Researcher: The target is a DUF5615 domain-containing protein from Bacteroidota: MKFLADEGVDRSIVEVLRELQHNVYYVIEETRSLSDDELLAIAANESRILLTRDKDFGELVYRLGKPHSGVILIRLEGYSTEIRSQVVSSIVQKHHTELFDAFTVIQPKVVRIRRK

The starting design is a 70-residue minibinder: MENLTPEEKLAVKLLKEAGLEENIEDSLTSFPAWYAILLAQGYSKEEAIKKFVSRAKEEDEELEAEEENQ

A model of the two together, with the target as the first chain:
Amino acid sequence: MKFLADEGVDRSIVEVLRELQHNVYYVIEETRSLSDDELLAIAANESRILLTRDKDFGELVYRLGKPHSGVILIRLEGYSTEIRSQVVSSIVQKHHTELFDAFTVIQPKVVRIRRK
Amino acid sequence: MENLTPEEKLAVKLLKEAGLEENIEDSLTSFPAWYAILLAQGYSKEEAIKKFVSRAKEEDEELEAEEENQ
Repeated sequence: MKFLADEGVDRSIVEVLRELQHNVYYVIEETRSLSDDELLAIAANESRILLTRDKDFGELVYRLGKPHSGVILIRLEGYSTEIRSQVVSSIVQKHHTELFDAFTVIQPKVVRIRRK
Repeated sequence: MENLTPEEKLAVKLLKEAGLEENIEDSLTSFPAWYAILLAQGYSKEEAIKKFVSRAKEEDEELEAEEENQ
């Protein structure tokens, strides 16, 4: 699957997804600064699921109705890099097609997938 | 889920009772790591499993409340 990871996403998450053969565009590897609106627009135009830790993307998607190809909000703060990478990669591999066009929240013990 | 440990089987039962059956497979993904952490903190096996489930329920309720505010 294709992803766009914003600057708040762990490199280890990006690396494990790439090891699983996913196409990940990682903002930190780019030289330009992009706003939340720009990131969401690029992700939508390229059919990429946006990976982020910024809950403000919920406002952009739901209140402002911005187009997207899927958003994954990662809320695993305070946990080890190993646990975060394991949880995110497992959810991506298990839910795969369900994550497209959905707003997904990953918490330590619960995942919520909100489809259009 | 045919090869669940006894601890995982109890976690599944308690997750269903808490109304979290749609999340069982995802919750089980994180359960082994969190169970080990709770045991290291001194919880008994049963207390660790109950703690995991109660925290999963709290996470679900937080998400529900946030969705209502969107």

Where do they meet?

Modeller: Binder helix 2 lies against a helical patch of the target that includes Ile83, Ile91 and His95. Helix 3 runs past the target's loop from Gln107 to Val110, and its acidic side chains pair with target Arg75 and Arg112. All structures and outcomes here are computed, not measured. Each candidate mutates the baseline, meaning the best binder so far.

Researcher: Is L63Y bad news for binding?

Modeller: Yes, very bad news in the prediction. Binder Leu63, in helix 3, rests against target Val105, Gln107 and Arg112. Tyrosine may be too bulky there, but the candidate has no reliable pose to confirm that.

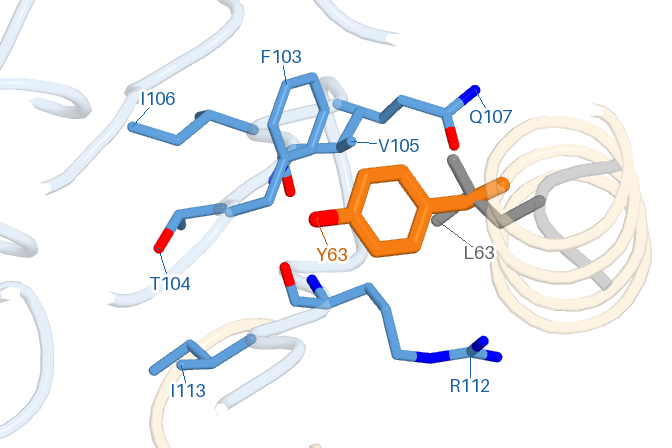
L63Y laid onto the baseline pose near target Val105, Gln107 and Arg112, with the old side chain gray, the new orange and target residues blue. Each close-up shows one of several predicted models, with close polar atoms joined by dashes; the text counts only contacts that most of the models share.

Researcher: Does S27N with E62I bind less or more avidly than the baseline?

Modeller: Far less avidly, as modelled. Binder Ser27 hydrogen-bonds to the backbone of target Lys109, and binder Glu62 to target Gln107. Asparagine changes the reach and isoleucine's side chain cannot hydrogen-bond, but the pose is uncertain and either could be responsible.

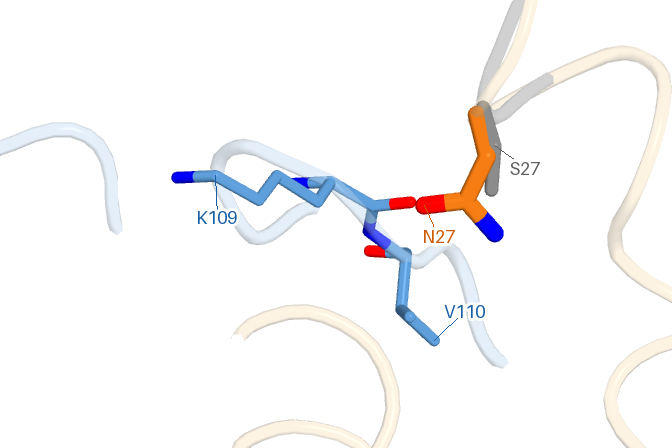
S27N laid onto the baseline pose beside target Lys109 and Val110.

Researcher: Is D26T with S30L a gain, a loss or neutral?

Modeller: A large predicted gain, and the new baseline. In helix 2, Thr26 keeps aspartate's packing against target Ile91, His95 and Val111, trading a Lys94 salt bridge and a His95 hydrogen bond for a bond to the Val111 backbone. Leu30 gives up serine's bond to the backbone of target Pro108 and covers Val87, Ile91 and Lys109.

Nearby, binder Thr29 gains packing on target Ile91 and Lys94, while binder Asn23 loses its bond to Val111 and binder Glu59 its salt bridge to Lys109. Burying nonpolar surface plausibly outweighs the lost polar contacts, though neither mutation can be credited alone.

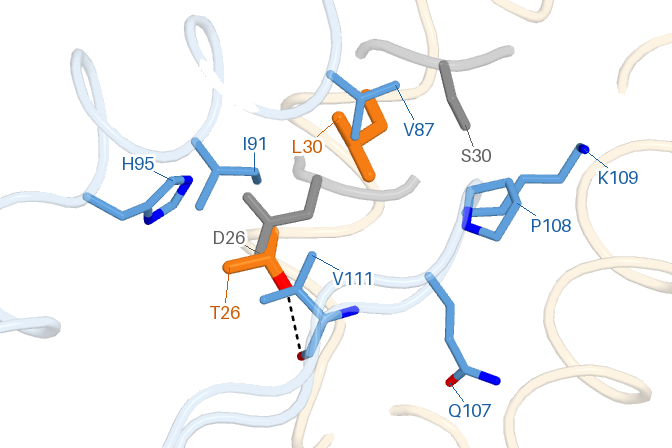
D26T and S30L among target Val87, Ile91, His95, Lys109 and Val111.

Researcher: What does E59N do to affinity?

Modeller: It lowers predicted affinity sharply. Binder Glu59, in helix 3, lies along the target loop and hydrogen-bonds to the backbone of Lys109 and Val110. The candidate cannot be placed with confidence; shorter, neutral asparagine probably fails to reproduce that grip.

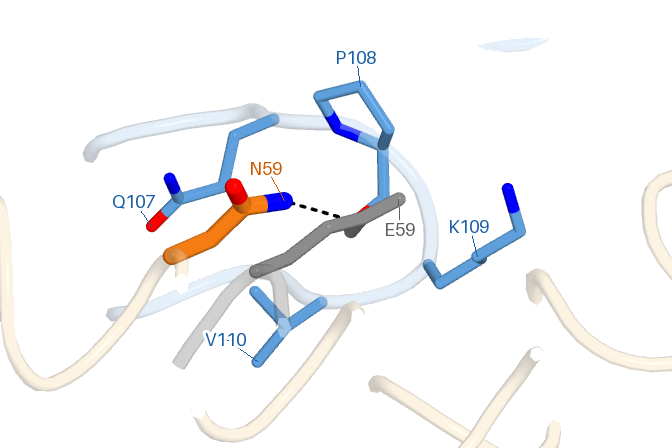
E59N beside target Gln107, Pro108, Lys109 and Val110.

Researcher: Would L30I with R55L hurt binding?

Modeller: Yes, binding is predicted to weaken. Binder Ile30 keeps target Ile91 and Lys109 but exchanges Val87 for Val111, while binder Leu55 leans on Lys109 as arginine does. Some packing appears elsewhere, but binder Ser27 loses its bond to the target loop and binder Asn23 its contact with Val110, which may explain the decline.

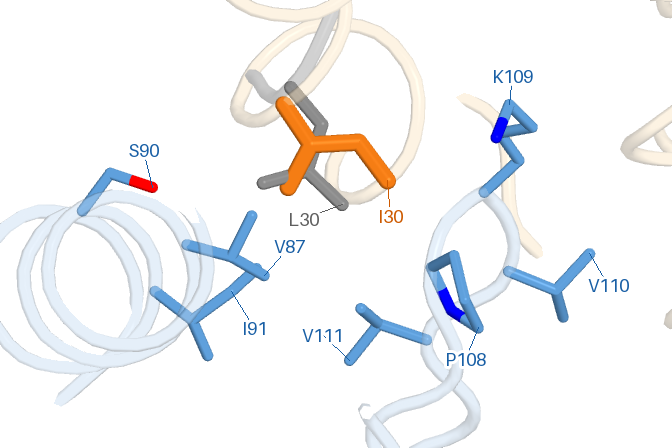
L30I near target Val87, Ile91, Lys109 and Val111.

Researcher: Does E25Y with L63K bind less or more tightly?

Modeller: Much less tightly, by prediction, with no dependable pose. Tyrosine would remove a like-charge pairing between binder Glu25 and target Glu98, but lysine would replace Leu63's nonpolar packing with a positive charge beside target Arg112. Repulsion there is one possible cause.

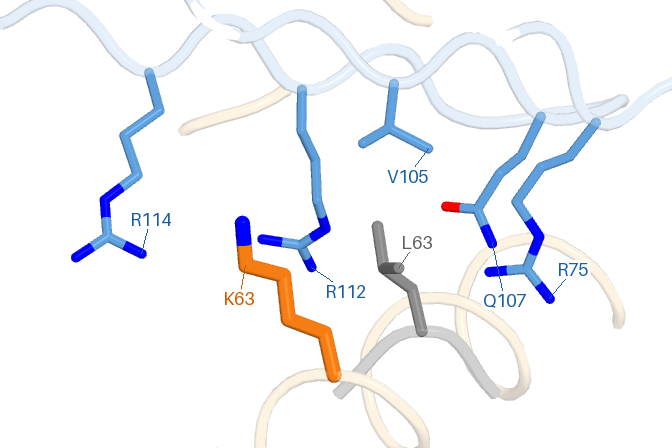
L63K near target Arg75, Val105, Gln107 and Arg112.

Researcher: How would you label L30M with E59F: gain, loss or neutral?

Modeller: A large computed loss. Flexible methionine replaces the leucine covering target Val87 and Ile91, and phenylalanine removes the carboxylate facing the target loop. The new contacts are uncertain. E59N makes position 59 a suspect, without clearing methionine.

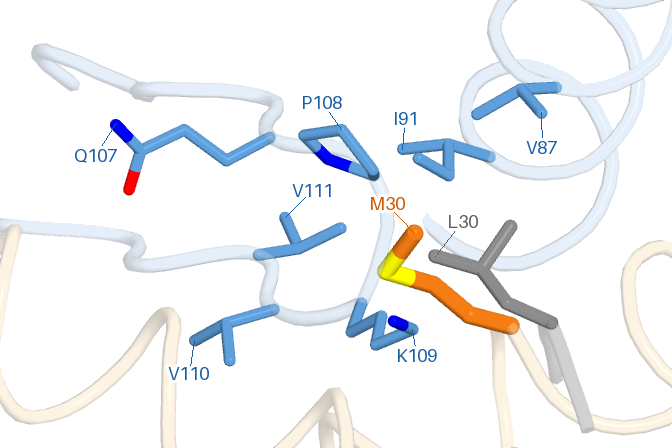
L30M beside target Val87, Ile91 and Lys109.

Researcher: How do S27Y and A56Y together affect affinity?

Modeller: They lower it greatly in the model. Binder Ser27 bonds to the target loop, and binder Ala56 just grazes its Lys109 and Val110. No convincing pose emerges, perhaps because aromatic rings crowd a place where both helices approach the loop closely.

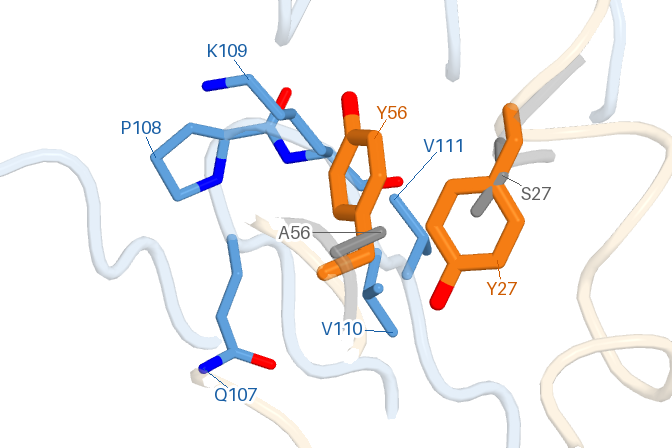
S27Y and A56Y laid onto the baseline pose around target Lys109 and Val110.

Researcher: Is T29Y bad news for the binder?

Modeller: Yes, predicted binding is far worse. Binder Thr29 nestles among target Ser90, Ile91, Lys94 and His95, hydrogen-bonding to the histidine. Tyrosine also has a hydroxyl, but at the far end of a ring that probably does not fit. Its placement is unresolved.

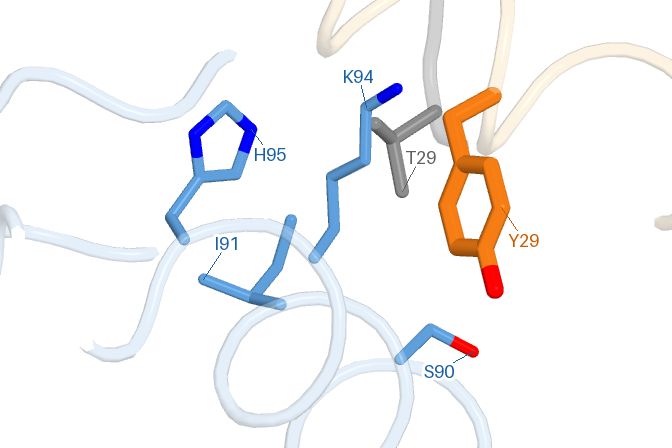
T29Y among target Ser90, Ile91, Lys94 and His95.

Researcher: Is binding less or more avid with A33H and E59Y?

Modeller: Far less avid, the prediction says. Binder Ala33 only brushes target Gln86, whereas binder Glu59 is closely engaged with the loop. Losing the glutamate again seems a likely cause, but without a trustworthy pose or a separate candidate, histidine's share is unknown.

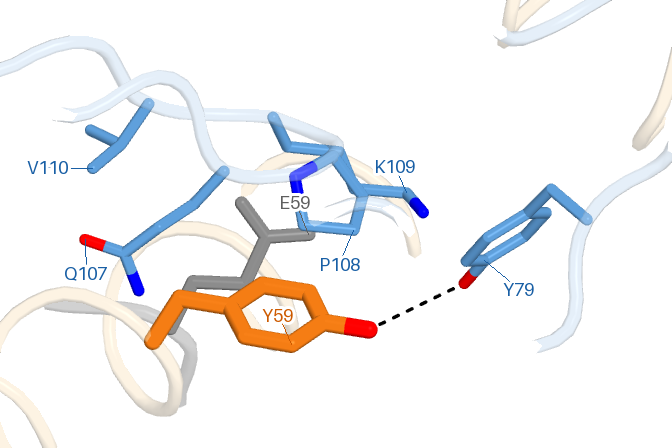
E59Y near target Tyr79 and the loop from Gln107 to Val110.

Researcher: Gain, loss or neutral for L63G?

Modeller: A predicted loss. Glycine gives up leucine's packing on target Val105 and scarcely reaches Gln107 or Arg112, and binder Glu67 loses its salt bridge to Arg112. The missing side chain probably leaves a gap, and glycine may also loosen the helix.

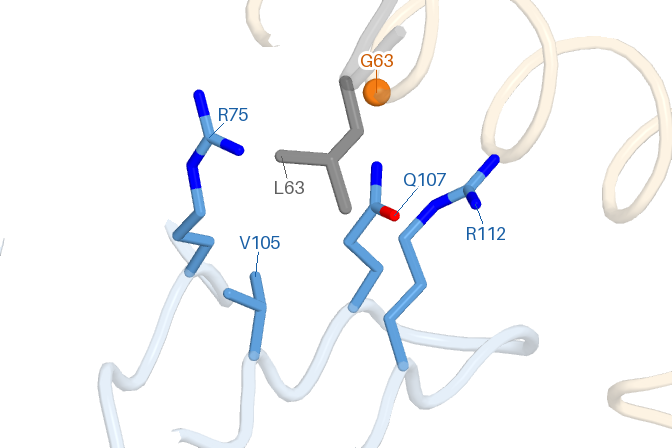
L63G opposite target Val105, Gln107 and Arg112.

Researcher: And what does L63H do to affinity?

Modeller: It lowers the computed affinity. Histidine still touches target Val105 and Arg112 and adds a hydrogen bond to Arg75, but leaves Gln107. Binder Glu59 loses its packing on target Val110, and binder Glu67 its bridge to Arg112. The new bond apparently cannot replace leucine's fit.

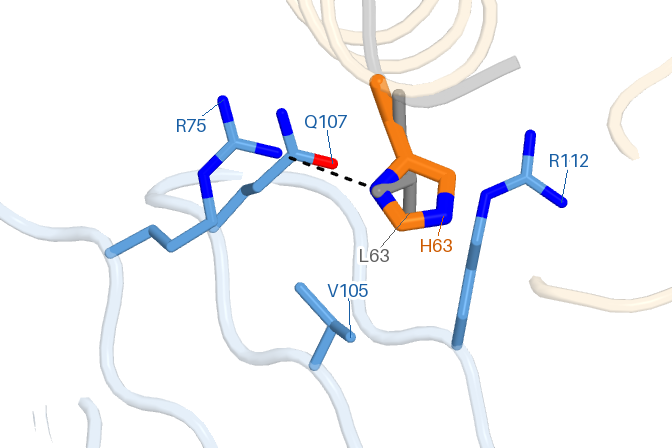
L63H beside target Arg75, Val105, Gln107 and Arg112.

Researcher: Does S27E with T29E harm binding?

Modeller: Yes, severely, according to the prediction. Both mutations replace small hydroxyl residues, bonded respectively to the target's Lys109 backbone and to His95. Long, charged glutamates may not fit these close quarters despite the nearby target lysines, though no firm pose shows where they go.

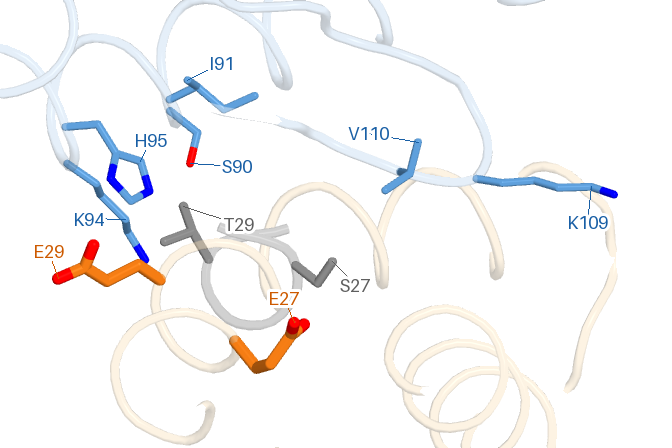
S27E and T29E near target Lys94, His95, Lys109 and Val110.

Researcher: Does N23V bind less or more avidly than the baseline?

Modeller: More avidly, as predicted, so it joins the baseline. Binder Asn23, in the loop before helix 2, touches target Val110; valine touches Arg112 as well. That arginine gains a salt bridge from binder Glu22 and loses the one from Glu67. A nonpolar side chain plausibly suits Val110 and the arginine's hydrocarbon stem better.

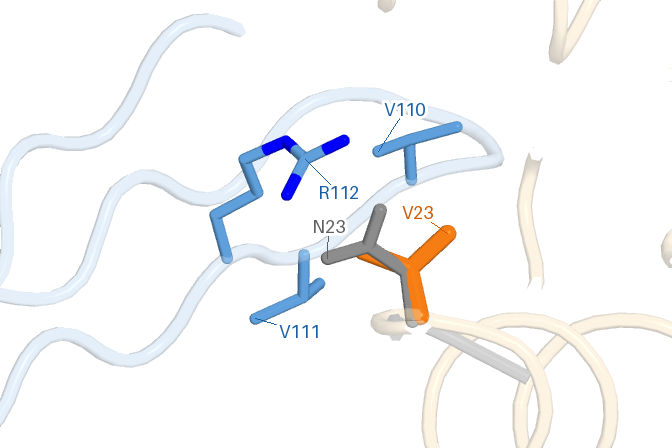
N23V beside target Val110, Val111 and Arg112.

Researcher: Would you call V23W a gain, a loss or neutral?

Modeller: Neutral for predicted binding, so valine stays. Tryptophan keeps target Val110 and Arg112 and extends to Ile113 and Arg114. Other contacts form too, but binder Glu22 loses its bridge to Arg112. These changes may cancel; touching more of the target is not automatically better.

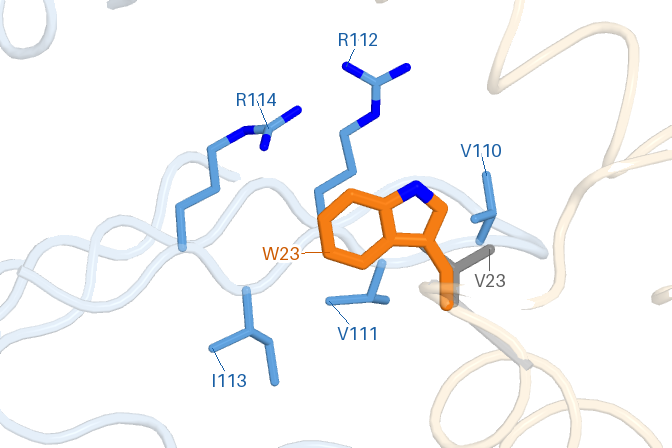
V23W along target Val110, Arg112, Ile113 and Arg114.

Researcher: What happens to affinity with E59D and E66Q?

Modeller: It is predicted to fall steeply. Binder Asp59 retains bonds to target Gln107 and Lys109, but loses the Val110 backbone bond and the packing on Pro108 and Lys109. At binder position 66, a salt bridge to target Arg75 becomes a hydrogen bond. Charge alone may be insufficient at 59, although the two effects are not separated.

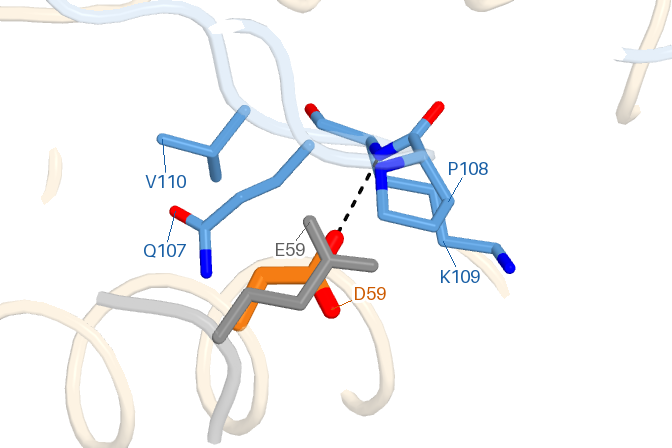
E59D against target Gln107, Pro108, Lys109 and Val110.

Researcher: Is D60R with E62D bad news?

Modeller: Yes, modelled binding is much weaker. Binder Asp60 forms a salt bridge with target Arg112, while binder Glu62 hardly meets target Arg75. Reversing the charge at 60 could turn attraction into repulsion, but the candidate's pose is too uncertain to tell.

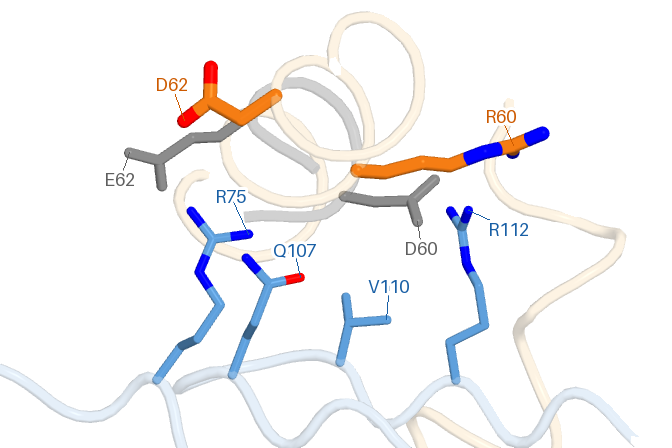
D60R and E62D near target Arg75, Gln107, Val110 and Arg112.

Researcher: Does A33I with R55E bind less or more tightly?

Modeller: More tightly in the prediction, and both are carried forward. Binder Ile33 packs against target Gln86 and Val87, where alanine offers little. Binder Glu55 keeps arginine's contact with target Lys109 and adds a salt bridge, and binder Glu67 regains its bridge to Arg112. Fuller packing and matched charge may both contribute.

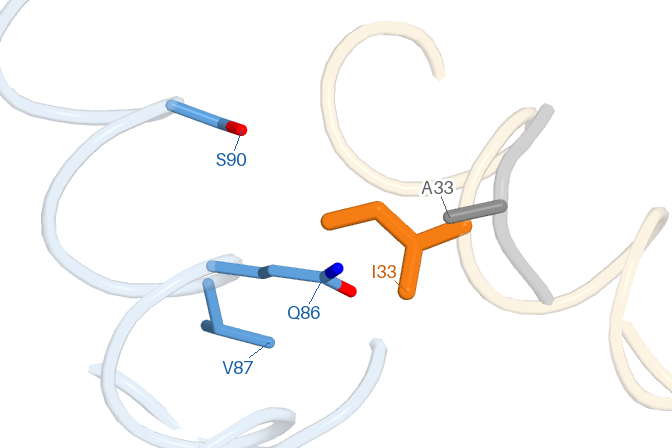
A33I beside target Gln86, Val87 and Ser90.

Researcher: Which design ranks best overall?

Modeller: The one carrying N23V, D26T, S30L, A33I and R55E: MENLTPEEKLAVKLLKEAGLEEVIETSLTLFPIWYAILLAQGYSKEEAIKKFVSEAKEEDEELEAEEENQ

It ranks far above the start in predicted binding, and its interface is modelled with confidence.

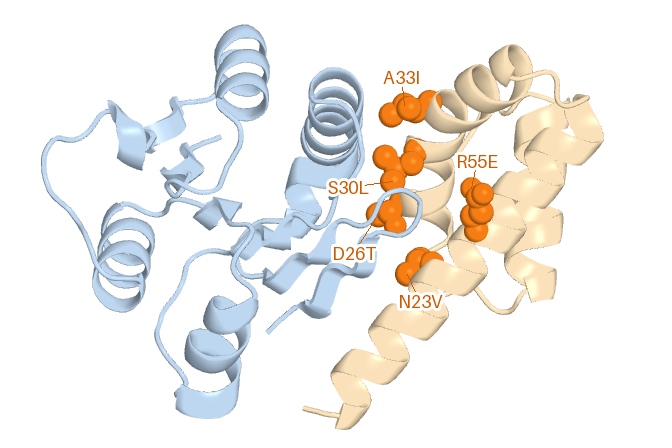
The whole final complex, with the target pale blue, the binder pale orange and side chains that differ from the start as orange spheres.

Researcher: What does this target want from a binder?

Modeller: The predictions favor aliphatic side chains on its nonpolar patches: binder Leu30 and Ile33 around target Val87, binder Val23 on Val110, and binder Leu63 on Val105. They favor small hydroxyl residues at binder positions 26, 27 and 29, where the hydrogen bonds are made at close range, and glutamate at 59 to reach the target loop's backbone. Binder Trp34 and Phe52 also lie against that loop, though no candidate varies them. Acidic residues at binder positions 55, 60, 66 and 67 complement target Lys109, Arg112 and Arg75.

The predictions argue against replacing Glu59 or Leu63, enlarging positions 27, 29 or 56, and putting positive charge opposite target Arg112. The evidence is most direct at binder positions 23, 29, 59 and 63, which are mutated alone; the rest is inferred from paired mutations and modelled contacts.